Designing a minibinder for a DUF7480 protein

The target is a DUF7480 domain-containing protein from Enterobacterales. Its binding site is a set of strands bearing both hydrophobic and polar side chains, bordered by loops.

Target sequence: MTILNKSVISLIILLSGCTLGDNLEHRYTKETVVPAHMRNNDVCLSLPIHINETVVSAITYNTEKPLEQVIYPSDKQPESGLFCILPSEFKFKTGQEYLTQIEVNIRVDGEDKKTTRKAYVSAFQVVQKGDSFDIIQTVHK

Starting minibinder, 67 residues: EPEPELVGEDEDDDGNLLYLFARPLKAKDGETYTWIFRAADPDDPKPTHPHPLLRPGDKLDGYEVPQ

Nothing here is measured; every structure and every effect on binding is a prediction. Each candidate is made from the current lead, initially the starting design, and replaces it only if it ranks better.

Q: Should I worry about what P50T/L54E does to binding?

A: Yes, binding is predicted to worsen. Binder loop residue P50 rests against target L99, Q101, V121 and H140, while binder L54 only grazes target L24 and R117. The candidate cannot be placed reliably, so its contacts are unknown, and neither substitution can be blamed alone.

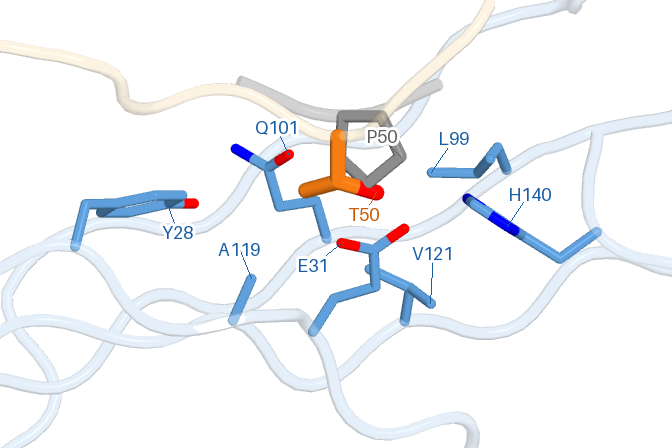
P50T is overlaid on the earlier pose, with the old side chain gray, the new one orange, and target Y28, E31, L99, Q101, A119, V121 and H140 blue. In every panel, a dashed line is a polar contact in that particular model; the text goes by what most predictions agree on, which may be fewer bonds.

Q: Does D13G/Y33I raise binding?

A: It doesn't; it lowers predicted binding. Binder D13 hardly reaches the target, but Y33, on strand 3, lies against target I71. Losing the ring may matter, though there is no dependable pose to check and the substitutions come together.

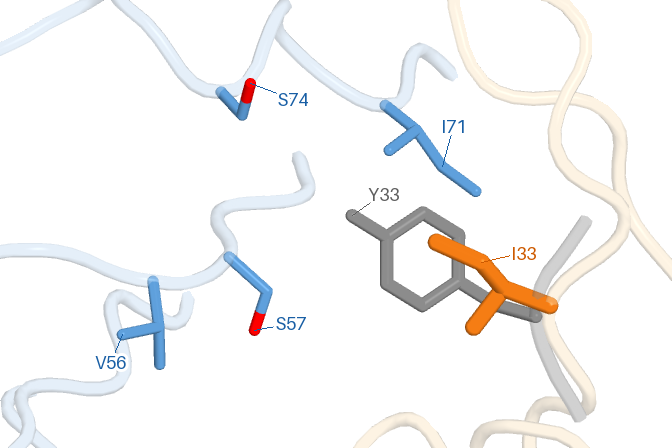
Y33I is shown with target V56, S57, I71 and S74.

Q: Can you tell me whether binding gets worse or better with D58N?

A: Worse, by prediction. Binder D58, on strand 5, forms a salt bridge with target R117 and hydrogen-bonds to the backbone of target D22. Removing its charge may cost more at R117 than it saves in repulsion from D22, but the new pose is uncertain.

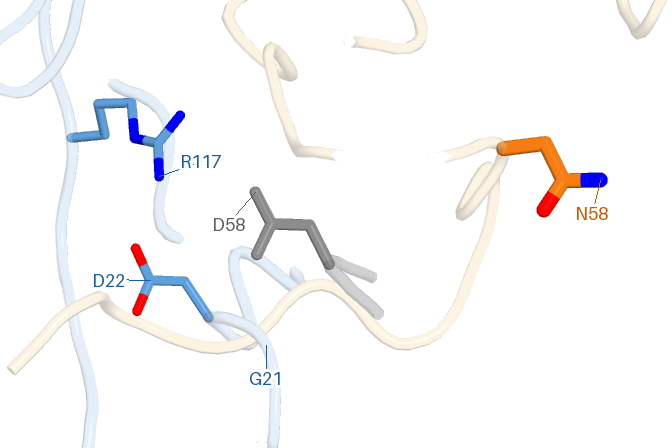
D58N is overlaid on the earlier pose beside target G21, D22 and R117.

Q: Need I worry about binding with P50L?

A: No, it seems to leave predicted binding alone. The leucine keeps target Q101 and reaches E31, giving up L99, V121 and H140. Contacts also shift elsewhere, and the exchanges may cancel.

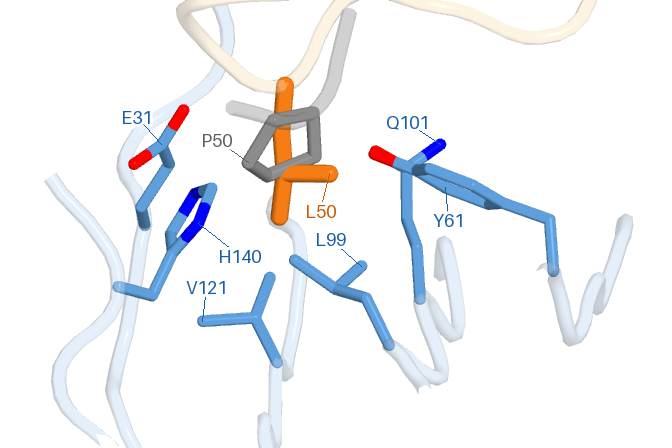
P50L is shown with target E31, Y61, L99, Q101, V121 and H140.

Q: Would you say P52H raises binding?

A: It does in the model, and this candidate becomes the current lead. On binder strand 4, proline touches only target Y28. Histidine contacts target L24, R27, Y28 and T29, and hydrogen-bonds to E103 and the backbones of H26 and Y28. Its ring nitrogens offer bonding that proline cannot, a plausible source of the gain, although the pose also shifts.

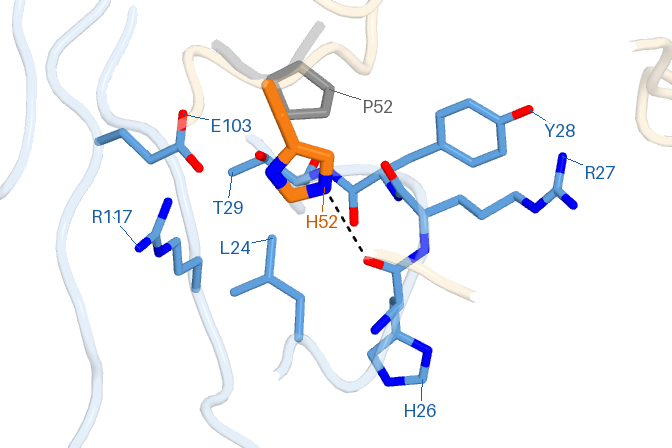
P52H is shown with target L24, H26, R27, Y28, T29, E103 and R117.

Q: Does binding get worse or better with H49F/D61R?

A: Better, the prediction says, and both are carried forward. Binder loop residue H49 has no steady contact in the current lead, whereas phenylalanine settles against target L99, V121, H140 and K141, making a backbone hydrogen bond with K141. Binder position 61 goes from brushing target R27 to resting on E25. Hydrophobic burial and a positive charge near an acid could each help, and the pose shifts again.

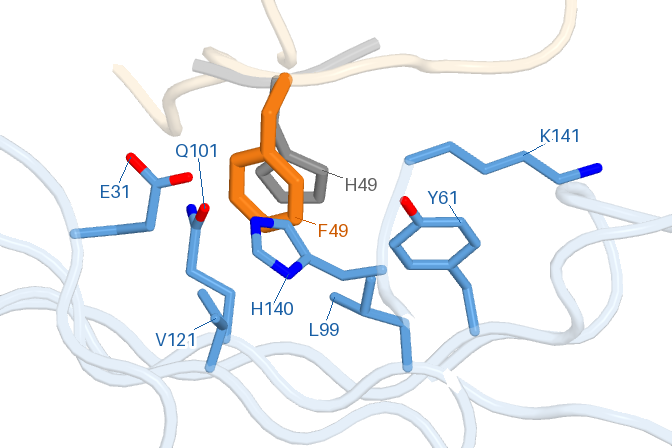
H49F is shown with target E31, Y61, L99, Q101, V121, H140 and K141.

Q: Should I be concerned about D29R/P45L?

A: Yes, binding is predicted to worsen greatly. Binder loop residue D29 hydrogen-bonds to target S74, including its backbone. Arginine trades those bonds for a salt bridge with target D75, while binder L45 merely skims target P66. The short acceptor may suit this loop better, though losing proline's stiffness could also hurt.

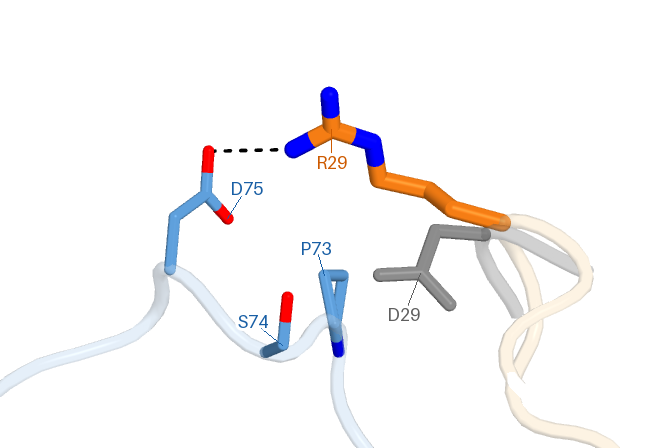
D29R is shown with target P73, S74 and D75.

Q: Does K59T strengthen binding?

A: It doesn't; modelled binding weakens. On binder strand 5, threonine keeps lysine's backbone hydrogen bonds with target D22 and L24 and adds a bond to N23. These contacts do not explain the decline.

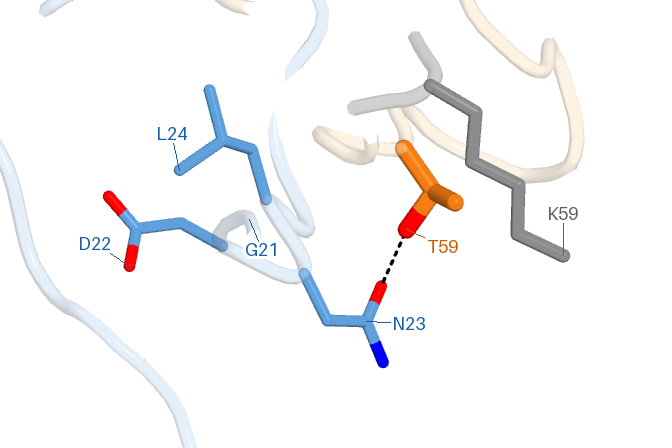
K59T is shown with target G21, D22, N23 and L24.

Q: Is binding worse or better with K59Q?

A: Worse, as computed. The same backbone bonds survive, but binder D29 loses a bond to target S74, and binder R55 approaches the similarly charged target R117. Both glutamine and threonine remove a positive charge near acidic target D22, which may contribute.

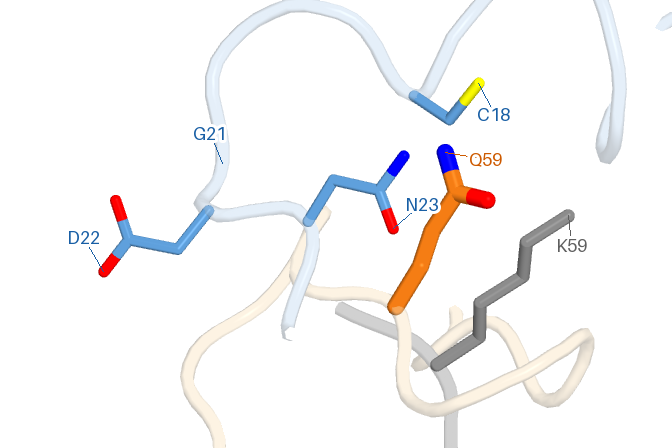
K59Q is shown with target C18, G21, D22 and N23.

Q: Should I worry about binding with L25F/A27M?

A: Yes, a large loss is predicted. On binder strand 2, L25 touches target Q69 and I71, and binder A27 also meets I71. Two bulkier side chains may overcrowd this patch, although no trustworthy pose confirms it.

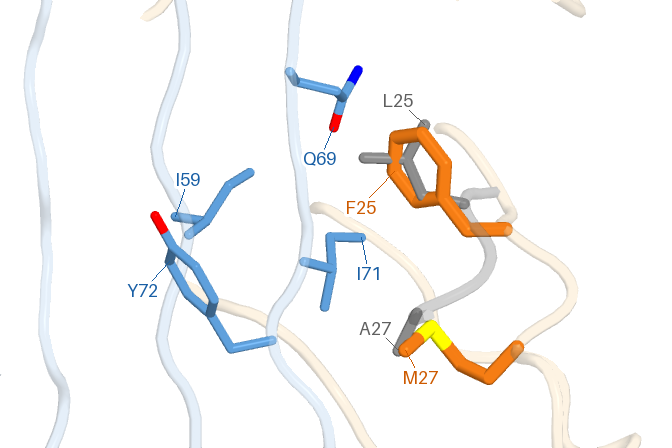
L25F/A27M is shown with target I59, Q69, I71 and Y72.

Q: Can you say whether A27S raises binding?

A: It does, by prediction, and S27 joins the current lead. Serine stays against target I71, presumably because it is nearly as small as alanine. Elsewhere, binder L60 gains target Y28 and binder K28 loses a bond to target E89. The hydroxyl shows no new bond to the target, so the cause is unclear.

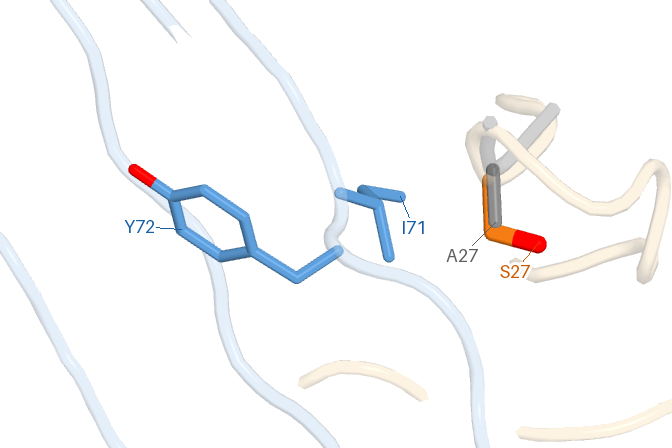
A27S is shown with target I71 and Y72.

Q: Does K28L make binding worse or better?

A: Worse, in the model. In this binder loop, leucine keeps the backbone bond with target I71 and adds contact with E89, but loses lysine's bond to the backbone of target S88. Binder F49 also loses its bond with target K141, so the cost may be spread out.

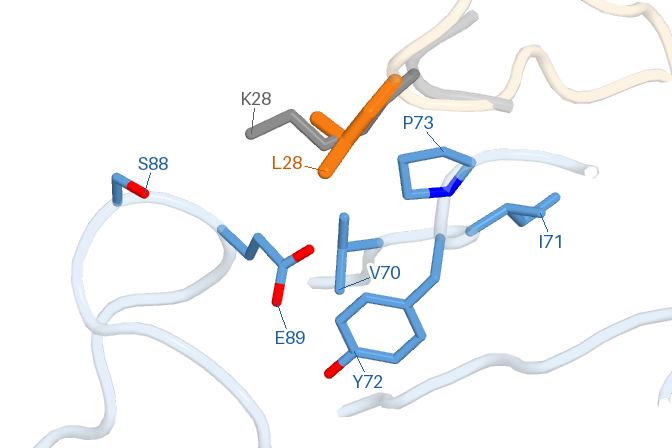
K28L is shown with target V70, I71, Y72, P73, S88 and E89.

Q: Need I be concerned about R23W/K59V?

A: No, predicted binding stays about level. Tryptophan on binder strand 2 adds target P66 to arginine's contact with L67, while valine loses the backbone bonds with target D22 and L24. A gain may be offsetting a loss, and neither substitution is kept.

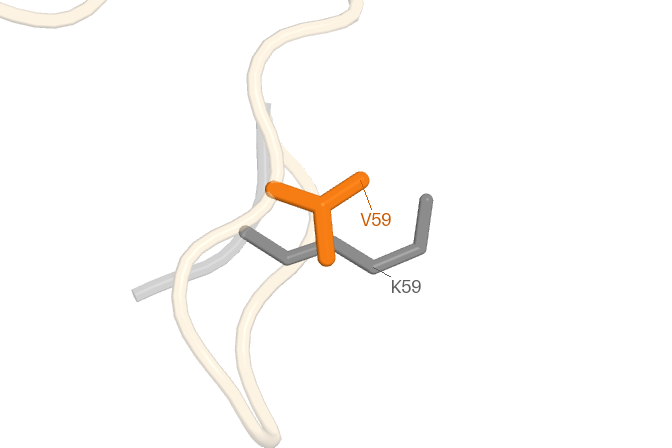
K59V is shown with the old binder overlaid on the new pose and no target residue near enough to draw.

Q: Does R23V/H51T raise binding?

A: It does, as computed, and both enter the current lead. Valine largely withdraws from target L67. In the binder loop, threonine keeps histidine's hydrogen bonds to target Q101 and still touches Y61, though it no longer bonds to it. Smaller side chains may fit more easily, but the contacts give no clear explanation and neither earns the credit alone.

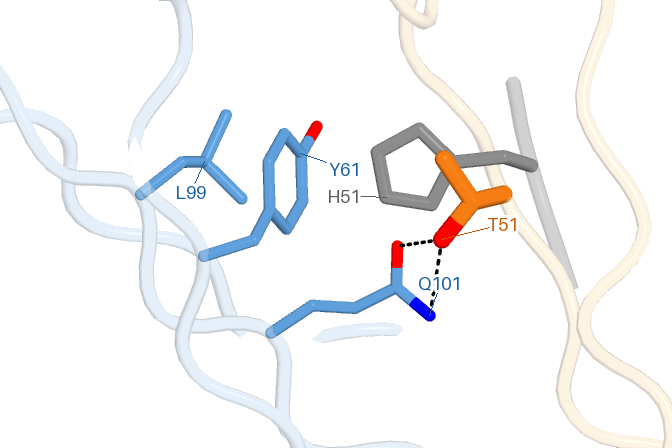
H51T is shown with target Y61, L99 and Q101.

Q: Can you tell me whether binding gets worse or better with K46R/F49N?

A: Most likely neither, the prediction says. Arginine preserves the salt bridge with target E64. Asparagine gives up target L99, Q101 and A119, but keeps the backbone bond with K141 and adds a bond to the backbone of H140, perhaps compensating. The current lead stands.

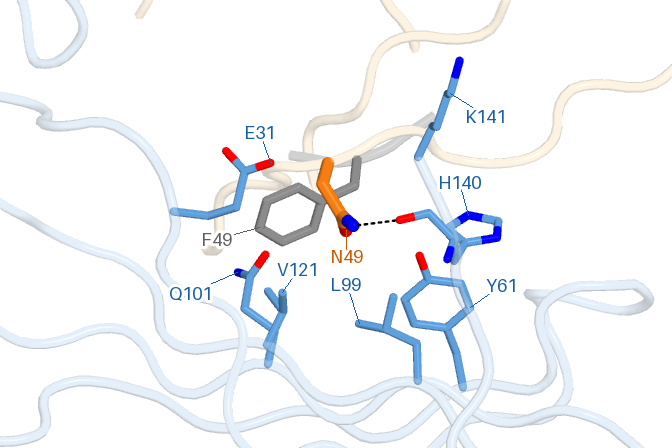
F49N is shown with target E31, Y61, L99, Q101, V121, H140 and K141.

Q: Should I worry about what G62D does?

A: Yes, binding is expected to worsen. The binder's loop glycine has no steady contact, and aspartate only grazes target G17 and C18. Neighbouring binder R61 loses its backbone bond to target E25, suggesting that glycine's flexibility helps position the loop.

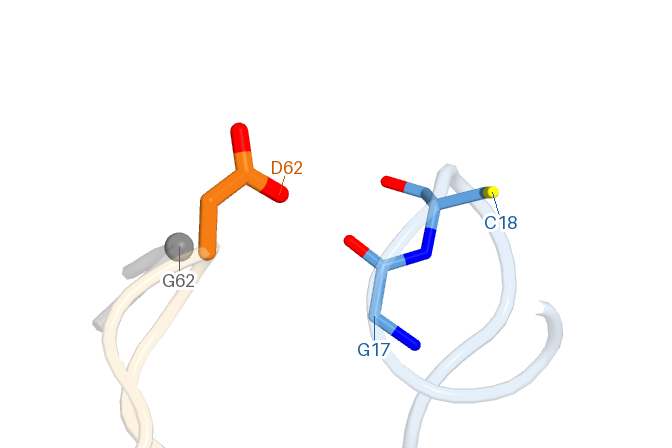
G62D is shown near target G17 and C18, with the old binder overlaid on the new pose.

Q: Would you say S27I/Y33I raises binding?

A: It doesn't; it lowers modelled binding. Both positions still touch target I71, but binder K28 loses its backbone bond with I71 and its contact with V70, and binder D29 slips off target P73. The branched side chains may displace the loop between them.

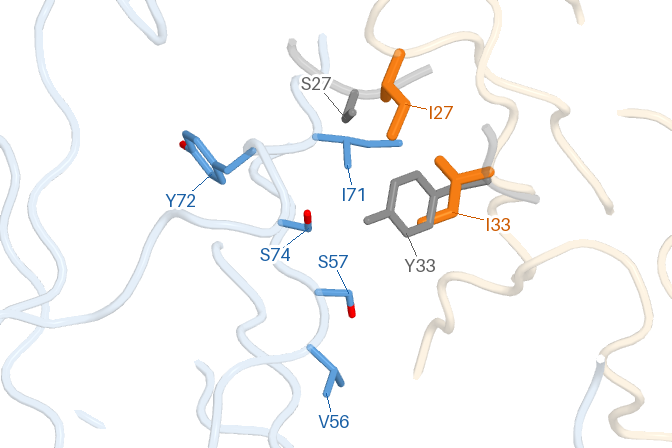
S27I/Y33I is shown with target V56, S57, I71, Y72 and S74.

The best design overall carries R23V/A27S/H49F/H51T/P52H/D61R. Its predicted binding is far better than the start's, and its interface is modelled with confidence.

Final sequence: EPEPELVGEDEDDDGNLLYLFAVPLKSKDGETYTWIFRAADPDDPKPTFPTHLLRPGDKLRGYEVPQ

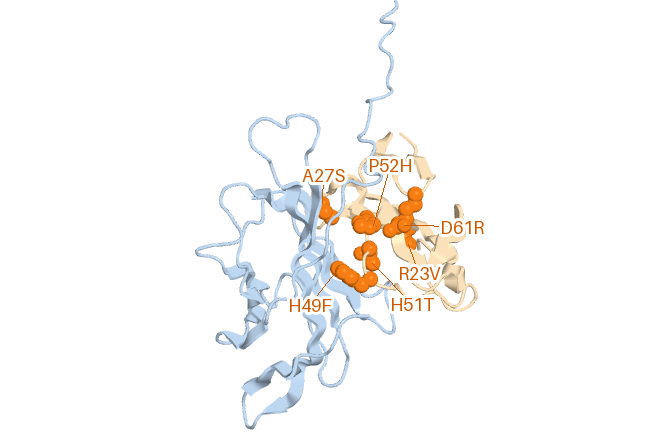
The final complex shows the target in pale blue and the binder in pale orange, with side chains that differ from the start as orange spheres.

The predictions favor a binder that covers the target's hydrophobic strand residues. Binder L25, a small S27 and an aromatic Y33 surround target I71, while binder W35 and L53 cover target I59. Binder F49 covers target L99 and V121, although asparagine does about as well when paired with K46R.

Around this core, they favor well-placed polar groups: binder H52 bonding to target Y28 and E103, binder T51 to target Q101, and binder D29 to target S74, with a positive residue at binder position 46 facing target E64. They also favor keeping binder K28, D58 and G62, along with K59, whose backbone pairs with target D22 and L24. They argue against added bulk around target I71 and against isoleucine at binder position 33 or arginine at 29, though each of these cautions rests on paired substitutions.